The target is the large ribosomal subunit protein uL22 from Myxococcia.

Target sequence: MAEGRGRSHTATLRYLRVAPRKVRLLVDMIRNRPVEDALDLLRHSNKGASTAVYKLLDSALSNVTEGELDWDLDRLYVAKAYVNEGPTMRRFRPRAMGRATRIRKRTSHVTIELGEY

Starting binder sequence: MSDEEEYRRRSKKSRRAIFLFRLAIYRNADKSPAERRAALEAEIRKLVEEVKELDDGAAAIAFLERLLDRQ

Predicted starting complex, target first:
């Protein structure tokens, strides 16, 4: 990475309603992979977050291929992939007789950076 | 000449079109055979228009058509 071609494109998905630990399994799998390999790994994954991570990667690819910069598409790879913890969402679950139970749902911010190797 | 050798001889714009078609193959892999073929035929028509005026346009079109025929 230190002697890469210097350009990069970063895409972030915020407020994904999946716990960070679960999403990290997916991003660890695709880090440092050529983009075609990363897409294939995500499509064959049966994890609930794999569709969201796939869509994020695909969006980054669309931006690279449709942008004005003349990338070497043959050298595209996932240079960075990481997850930050987002806010914890709190919801009330209705109960009989007016009582409510709070449910906490953790969220994730997923970041993918494409580079040329 | 192998496909890889031929690919490397294409202009950068032609290689972009070939990469985009490979990506379309991937993006449509989970569709039914009929839906997938229709999507790929629509995509190749767009890419042909982008490359037909290039010096290597005819070769690029032939390469794209071979990729489609393998699907």
């Amino acid at each position: 990475m230190a002697e890469g071609r210097g350009r990069s494109h970063t895409a972030t998905l915020r407020y994904l309603r999946v716990a960070p630990r679960k999403v990290r399994l997916l991003v660890d799998m695709i880090r440092n992979r050529p983009v075609e390999d990363a897409l294939d790994l995500l499509r064959h994954s049966n994890k609930g977050a794999s569709t969201a991570v796939y869509k994020l990667l695909d969006s980054a690819l669309s931006n690279v291929t449709e942008g004005e910069l003349d990338w070497d598409l043959d050298r595209l790879y996932v240079a960075k992939a990481y997850v930050n913890e987002g806010p914890t969402m709190r919801r009330f679950r209705p109960r009989a007789m007016g009582r409510a139970t709070r449910i906490r749902k953790r969220t994730s911010h997923v970041t993918i950076e494409l580079g040329e190797y | 000449m192998s496909d890889e050798e031929e690919y490397r001889r294409r202009s950068k714009k032609s290689r972009r079109a070939i990469f985009l078609f490979r990506l379309a193959i991937y993006r449509n892999a989970d569709k039914s055979p009929a839906e997938r073929r229709a999507a790929l035929e629509a995509e190749i028509r767009k890419l042909v228009e982008e490359v037909k005026e290039l010096d290597d346009g005819a070769a690029a079109i032939a390469f794209l058509e071979r990729l489609l025929d393998r699907q």

All structures and binding outcomes described here were computed, and none was measured.

## Step 1: Tyr26, Glu53, Asp55 and Phe63

The starting binder, as the first template, received four changes: Tyr26 to Arg, Glu53 to Gly, Asp55 to Pro and Phe63 to Leu. Only Tyr26, on helix 2, had steadily touched the target, hydrogen bonding to the backbone of Leu39 and packing against Leu39, Asp40, Arg43 and Tyr54.

The combination was predicted to be advantageous and became the template. Arg26 packed on target Glu36, formed salt bridges with Asp37 and Asp40, and hydrogen bonded through its backbone to Arg43. Elsewhere, binder Arg22 gained a salt bridge to target Asp74, while binder Tyr7 lost hold of that aspartate. A positive charge plausibly suited this acidic patch, though this step could not separate the four changes.

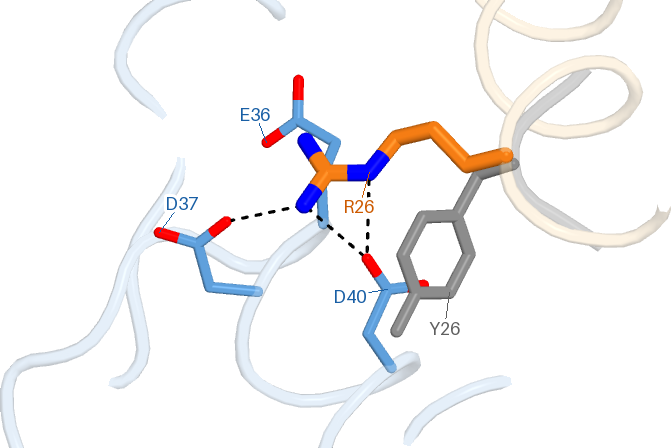
Tyr26 to Arg near target Glu36, Asp37 and Asp40, with the old side chain gray, the new one orange and target residues blue. Throughout, dashed lines are the polar contacts of just the one model drawn; the text counts only contacts that most of the models share.

## Step 2: Lys13

Binder Lys13, on helix 2 with no steady target contact, was changed to Ala. The variant was superior by the score and was carried forward. Ala13 made no steady contact either, so the interface did not explain the gain. Alanine may have steadied the helix or eased repulsion among its many basic residues.

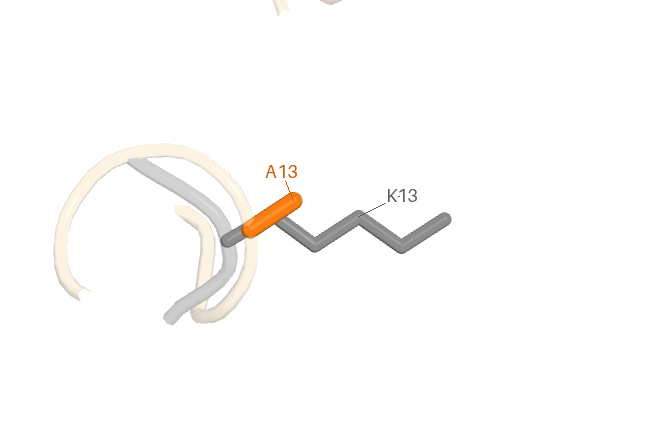
Lys13 to Ala, with no target residue close enough to draw.

## Step 3: Phe19

The change was Phe19 to Leu, at a helix 2 position that packed against target Val35, Glu36 and Leu73. It was predicted to be severely damaging, and the template stood. The binder could no longer be placed with confidence. Leucine is hydrophobic too, so the patch probably needed the size and flat face of the phenyl ring.

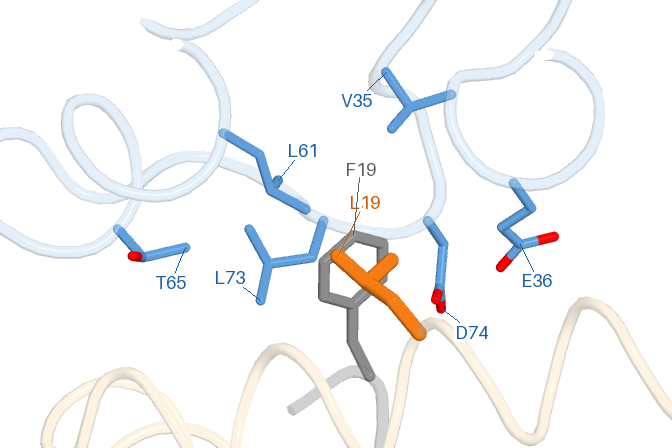
Phe19 to Leu among target Val35, Glu36, Leu61, Thr65, Leu73 and Asp74.

## Step 4: Arg10

Arg10, in a binder loop without steady target contact, became Met. This was predicted to be beneficial, and the variant took over as template. Met10 also stayed clear of the target, and the salt bridge from binder Arg22 to target Asp74 disappeared. The contacts offered no reason for the improvement.

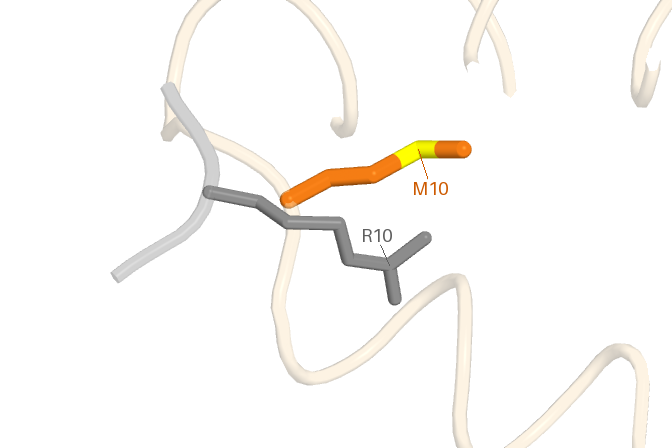
Arg10 to Met, with no target residue within drawing range.

## Step 5: Arg22

On helix 2, Arg22 to Gly replaced the binder's salt-bridge partner for target Glu36. The change was predicted to diminish binding sharply and was not kept. Gly22 had no steady contact. The missing charge pair was a likely cause, although glycine may also have loosened the helix.

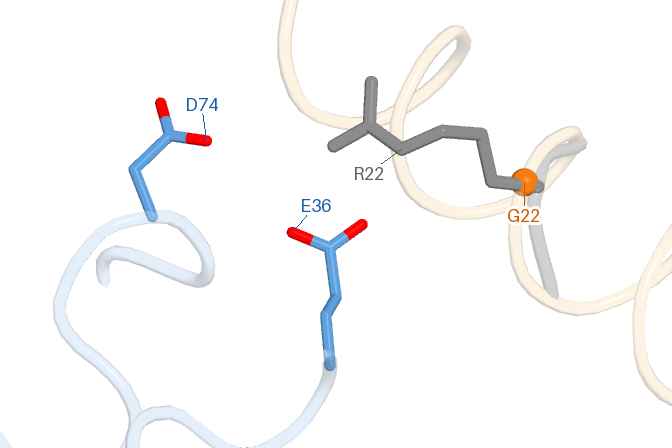
Arg22 to Gly beside target Glu36 and Asp74.

## Step 6: Phe19, Arg22, Leu23 and Arg26

Helix 2 took four changes: Phe19 to Tyr, Arg22 to Phe, Leu23 to Glu and Arg26 to Lys. Phe19 had rested on target Val35, Glu36 and Leu73, Arg22 had paired with Glu36, and Leu23 had grazed Leu39 and Leu61. In this template Arg26 packed on target Glu36 and Leu39, formed salt bridges with Glu36 and Asp40, and kept its backbone hydrogen bond to Arg43.

The set was predicted to destabilize the complex greatly and was dropped. No reliable binding mode emerged. Removing a positive charge and adding a negative one near an acidic surface probably hurt, but no single change could be blamed.

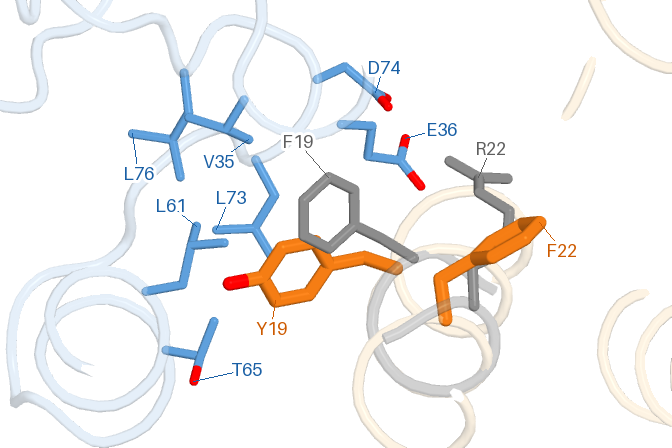
Phe19 to Tyr and Arg22 to Phe, overlaid on the earlier pose near target Val35, Glu36, Leu73 and Asp74.

## Step 7: Lys12, Phe19, Leu20 and Arg26

The changes were Lys12 to Glu, Phe19 to Tyr, Leu20 to Arg and Arg26 to Tyr. Lys12 had bound both the side chain and backbone of target Asp70 and packed on Asp72, while Leu20 had leaned on Thr65. Phe19 had covered the target's Val35 and Leu73 patch, and Arg26 had paired with Glu36 and Asp40.

By the score this variant was far inferior, leaving the template in place. Its position on the target was uncertain. Glu12 would have faced like charges in the target's acidic loop, one of several possible liabilities.

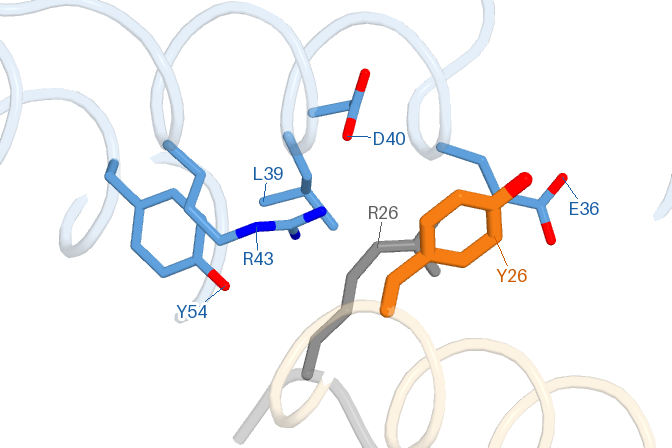
Arg26 to Tyr near target Glu36, Leu39, Asp40, Arg43 and Tyr54.

## Step 8: Tyr7, Lys12, Arg22 and Ala29

This step combined Tyr7 to Trp, Lys12 to Val, Arg22 to Ile and Ala29 to Leu. In the template, Tyr7 on helix 1 packed against target Asp74 and hydrogen bonded to it. Lys12 and Arg22 paired with target Asp70 and Glu36, respectively, and the loop residue Ala29 brushed Arg43.

The changes were predicted to be highly deleterious and were discarded. No dependable pose was found. Valine and isoleucine cannot form salt bridges and are less comfortable in helices, and either property may have contributed.

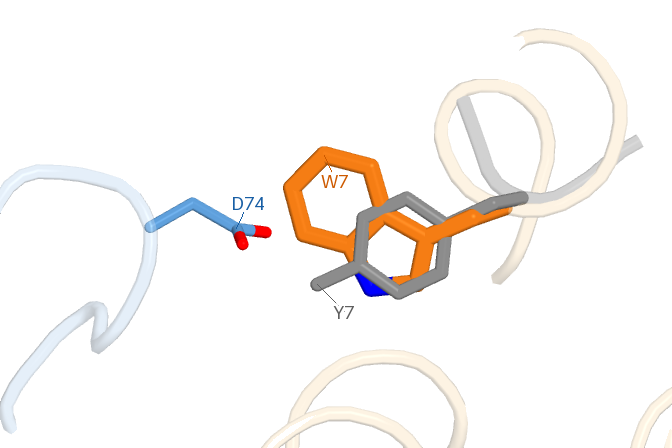
Tyr7 to Trp, overlaid on the earlier pose beside target Asp74.

## Step 9: Arg15

Arg15 to Lys altered a helix 2 residue that formed salt bridges with target Asp72 and Asp74. The change was predicted to diminish binding, so the template kept Arg15. Lys15 still reached Asp74 but no longer paired with Asp72. Since the charge was unchanged, arginine's broad guanidinium group was probably better at spanning neighboring carboxylates than lysine's compact amine.

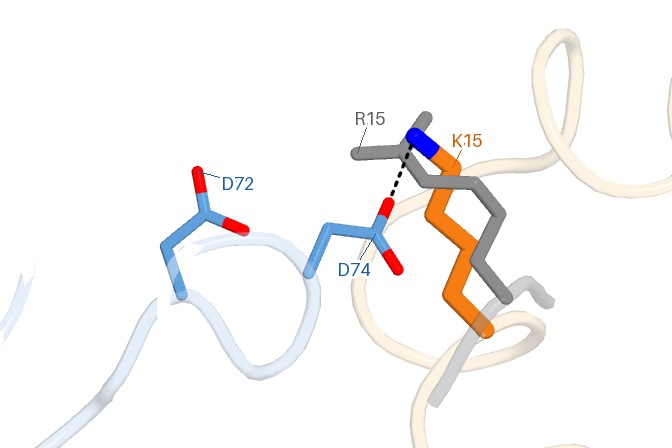
Arg15 to Lys with target Asp72 and Asp74.

## Step 10: Tyr7, Arg16, Leu20 and Arg27

The binder received Tyr7 to Val, Arg16 to Thr, Leu20 to Tyr and Arg27 to His. Tyr7 had held target Asp74, Arg16 had hydrogen bonded to the backbone of Thr65, and Leu20 had packed on that threonine. Arg27 had lain against target Asp58 in a salt bridge and hydrogen bonded to Ser62.

Together they were predicted to be very damaging and were not adopted. The binder shifted, with Thr16 packing on target Thr65, Tyr20 on Leu61 and His27 on Arg43 and Tyr54, while Val7 had no steady partner. Binder Lys12 left target Asp70 and Asp72 for the backbones of Gly67 and Leu69, and binder Arg15 picked up Asp70. The new contacts apparently did not make up for the lost polar ones.

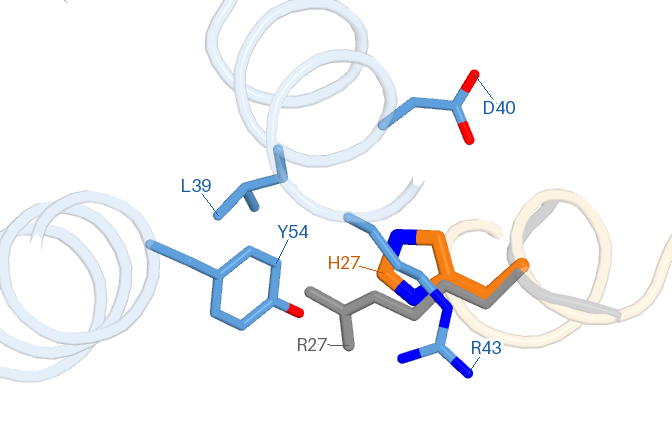
Arg27 to His in the new pose, near target Leu39, Asp40, Arg43 and Tyr54.

## Step 11: Leu20, Arg22, Leu23 and Arg26

Along helix 2, the changes were Leu20 to Tyr, Arg22 to Lys, Leu23 to Ala and Arg26 to Lys. Leu20 had touched target Thr65 and Leu23 had skimmed Leu39 and Leu61. Both arginines had paired with target Glu36, and Arg26 with Asp40 too.

The prediction was for a strongly destabilized complex, and the template stayed. The binder found no convincing placement despite its unchanged charge. Lysine may have been a poor substitute, or the altered packing at positions 20 and 23 may have been responsible.

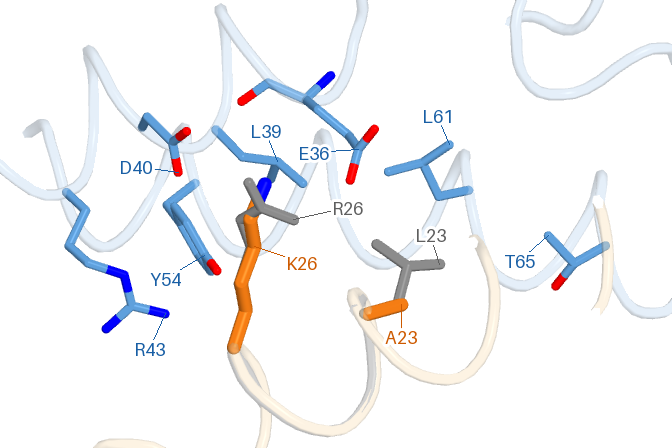
Arg26 to Lys and Leu23 to Ala, overlaid on the earlier pose near target Glu36, Leu39, Asp40 and Leu61.

## Step 12: Tyr7, Arg15, Arg27 and Asp30

Here Tyr7 to His accompanied Arg15 to Ala, Arg27 to Pro and Asp30 to Asn. Tyr7 had contacted target Asp74, Arg15 had bridged Asp72 and Asp74, and Arg27 had bound Asp58 and Ser62. Asp30, in a binder loop, had only just reached target Arg43.

This combination was much inferior by the score and was set aside. The model gave no trustworthy pose. Salt-bridging side chains had been removed toward both ends of helix 2, and proline could also have distorted its end.

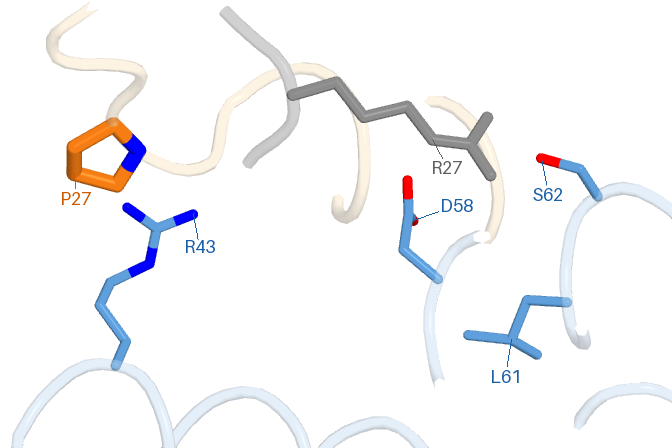
Arg27 to Pro, overlaid on the earlier pose near target Arg43, Asp58, Leu61 and Ser62.

## Step 13: Arg26

Arg26 to Tyr, made alone, restored the starting residue where the binder paired with target Glu36 and Asp40, packed on Leu39 and hydrogen bonded to Arg43. It was predicted to be strongly deleterious, and Arg26 was retained. Tyr26 packed on target Leu39 and Arg43 but could form no salt bridges. This isolated the value of arginine here and suggested that it had contributed to the gain in step 1.

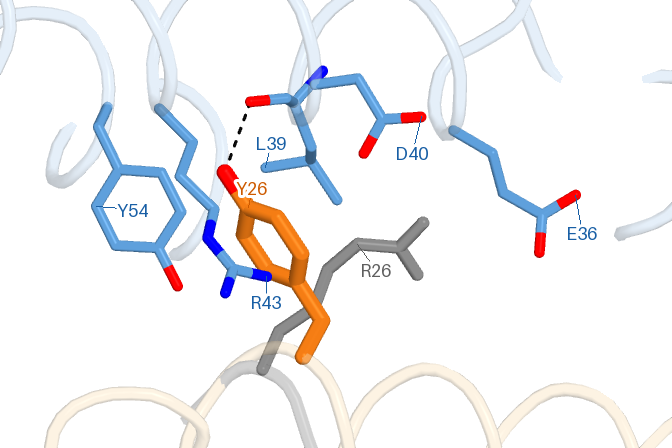
Arg26 to Tyr among target Glu36, Leu39, Asp40, Arg43 and Tyr54.

## Step 14: Lys12, Ile44, Ala59 and Glu65

Lys12 to Arg was joined by Ile44 to Tyr on helix 3, and Ala59 to Gly and Glu65 to Lys on helix 4. Only Lys12 had steady target contacts, with Asp70 and Asp72.

The set was predicted to be neutral and did not replace the template. Arg12 reproduced the salt bridge to target Asp70, the hydrogen bond to its backbone and the packing on Asp72. The other three stayed off the interface. Either long basic side chain seemed to suit this loop.

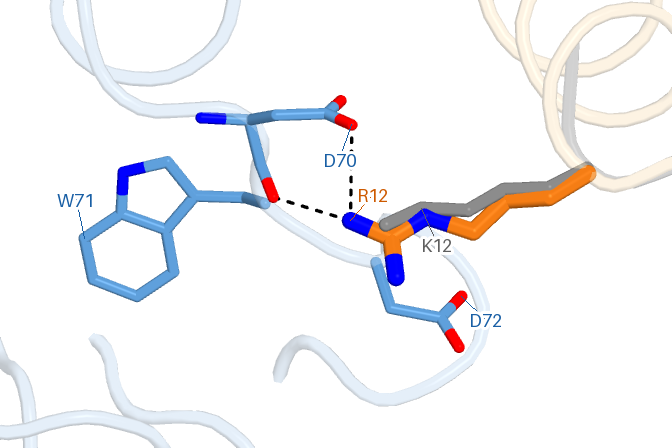
Lys12 to Arg beside target Asp70, Trp71 and Asp72.

## Step 15: Lys12, Arg26, Ser32 and Glu41

The changes were Lys12 to Arg, Arg26 to Tyr, Ser32 to Pro and Glu41 to Arg. Lys12 had engaged target Asp70 and Asp72, and Arg26 had paired with Glu36 and Asp40. Neither Ser32, in a loop, nor Glu41, on helix 3, had touched the target steadily.

Binding was predicted to diminish greatly, so none was carried forward. Arg12 kept the salt bridge to target Asp70 but not the hydrogen bond to its backbone. Tyr26 packed on target Asp40 and kept the backbone hydrogen bond to Arg43, while binder Arg27 stopped packing on Asp58. Given step 13, Tyr26 was the likeliest cause.

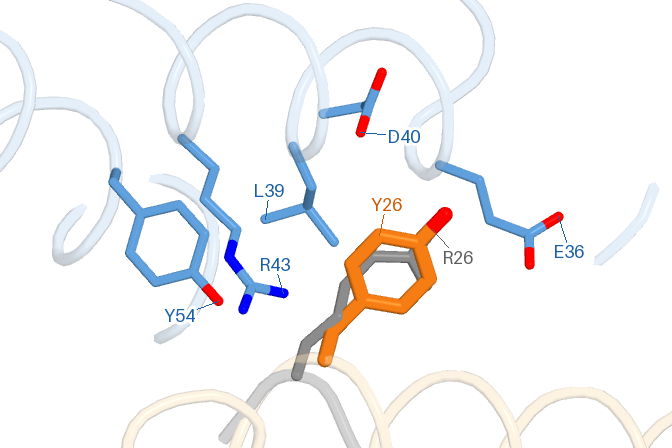
Arg26 to Tyr with target Glu36, Leu39, Asp40, Arg43 and Tyr54.

## Step 16: Lys12, Arg16, Phe19 and Leu20

This variant carried Lys12 to Ala, Arg16 to Lys, Phe19 to Pro and Leu20 to Phe. Lys12 had bound target Asp70, Arg16 and Leu20 had met Thr65, and Phe19 had packed on Val35, Glu36 and Leu73.

It scored as far inferior to the template and went no further. Its docking was unresolved. Pro19 was an obvious suspect, since it removed the ring and put a helix breaker in the middle of helix 2, but it was not tested alone.

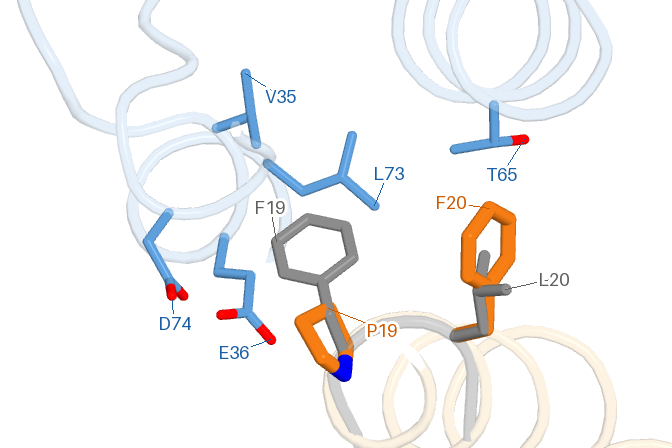
Leu20 to Phe and Phe19 to Pro, overlaid on the earlier pose near target Val35, Glu36, Thr65 and Leu73.

## Step 17: Arg16

Binder Arg16, which hydrogen bonded to the backbone of target Thr65, was changed to Met. The change was predicted to destabilize the complex substantially and was rejected. Met16 made only glancing contact with target Thr65 and Leu73. Methionine is long and flexible but has neither charge nor a hydrogen bond donor, so arginine's polar tip was probably what mattered.

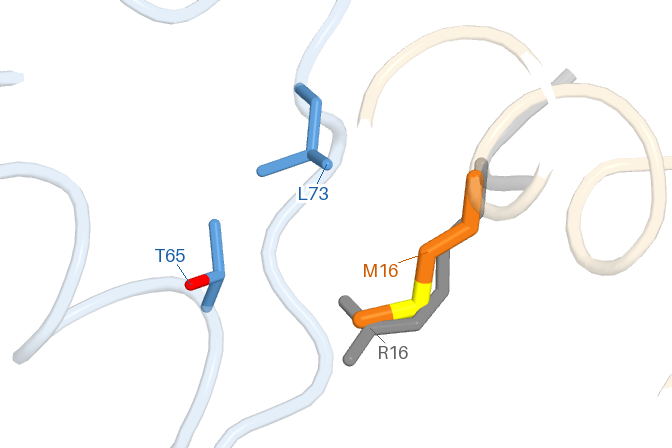
Arg16 to Met near target Thr65 and Leu73.

## Step 18: Lys12, Arg22, Arg27 and Ala29

The changes were Lys12 to Ile, Arg22 to Glu, Arg27 to Pro and Ala29 to Asp. The three basic residues had paired with target Asp70, Glu36 and Asp58, respectively, and Ala29 had lightly touched Arg43.

The result was predicted to be heavily damaging, and the template was unchanged. The binder took a different pose, in which Ile12 packed on target Leu41 and hydrogen bonded through its backbone to Arg33. Glu22 grazed target Tyr117, while Pro27 and Asp29 had no steady contacts. The binding helix had probably lost its charge match to the original site.

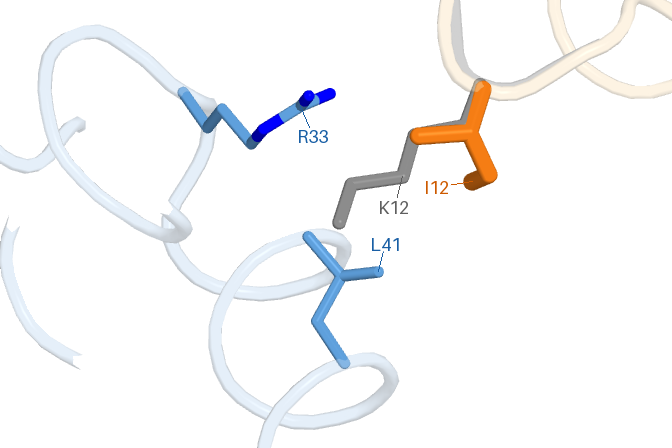
Lys12 to Ile in the new pose, beside target Arg33 and Leu41.

## Step 19: Arg26

Arg26 to Gly removed the binder side chain that paired with target Glu36 and Asp40 and packed on Leu39. The variant was inferior by the score and was not kept. Gly26 only brushed target Arg43 and Tyr54, and binder Arg15 lost its salt bridge to Asp72. Like tyrosine, glycine gave up the charge pairs, yet it cost less. A bulky ring may have carried an additional penalty, though the contacts did not establish one.

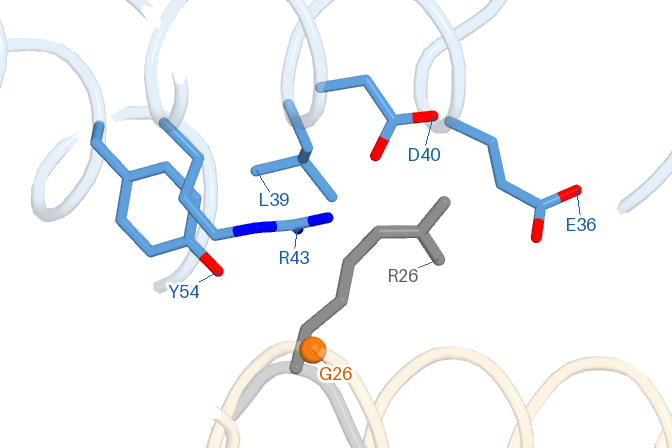
Arg26 to Gly among target Glu36, Leu39, Asp40, Arg43 and Tyr54.

## The final design

The best design was the template from step 4, carrying Arg10 to Met, Lys13 to Ala, Tyr26 to Arg, Glu53 to Gly, Asp55 to Pro and Phe63 to Leu. It was far superior to the start by the score, and its interface was predicted with confidence.

Final binder sequence: MSDEEEYRRMSKASRRAIFLFRLAIRRNADKSPAERRAALEAEIRKLVEEVKGLPDGAAAIALLERLLDRQ

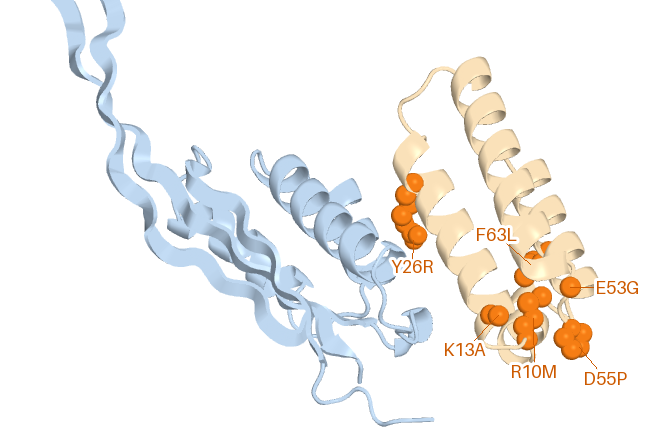
The final complex, with the target pale blue, the binder pale orange and side chains that differ from the start as orange spheres.

## What this target wants

The predictions favored a binder helix that laid basic side chains along the target's acidic surface, around a central phenylalanine. Single changes supported binder Phe19 against target Val35, Glu36 and Leu73, and arginine at four positions: 15 for Asp72 and Asp74, 16 for the Thr65 backbone, 22 for Glu36, and 26 for Glu36 and Asp40.

Binder position 12 appeared to accept lysine or arginine opposite target Asp70. Binder Tyr7 on target Asp74, Leu20 on Thr65, and Arg27 on Asp58 and Ser62 completed the interface, but were changed only in groups, so their individual importance remained uncertain.

The predictions argued against leucine at binder position 19, lysine at 15, methionine at 16, glycine at 22, and glycine or especially tyrosine at 26. Variants with acidic residues or prolines on the binding helix also fared poorly, though always alongside other changes. Positive charge was favored where it had a target partner, whereas replacing the unpaired Arg10 and Lys13 with uncharged residues was predicted to boost binding.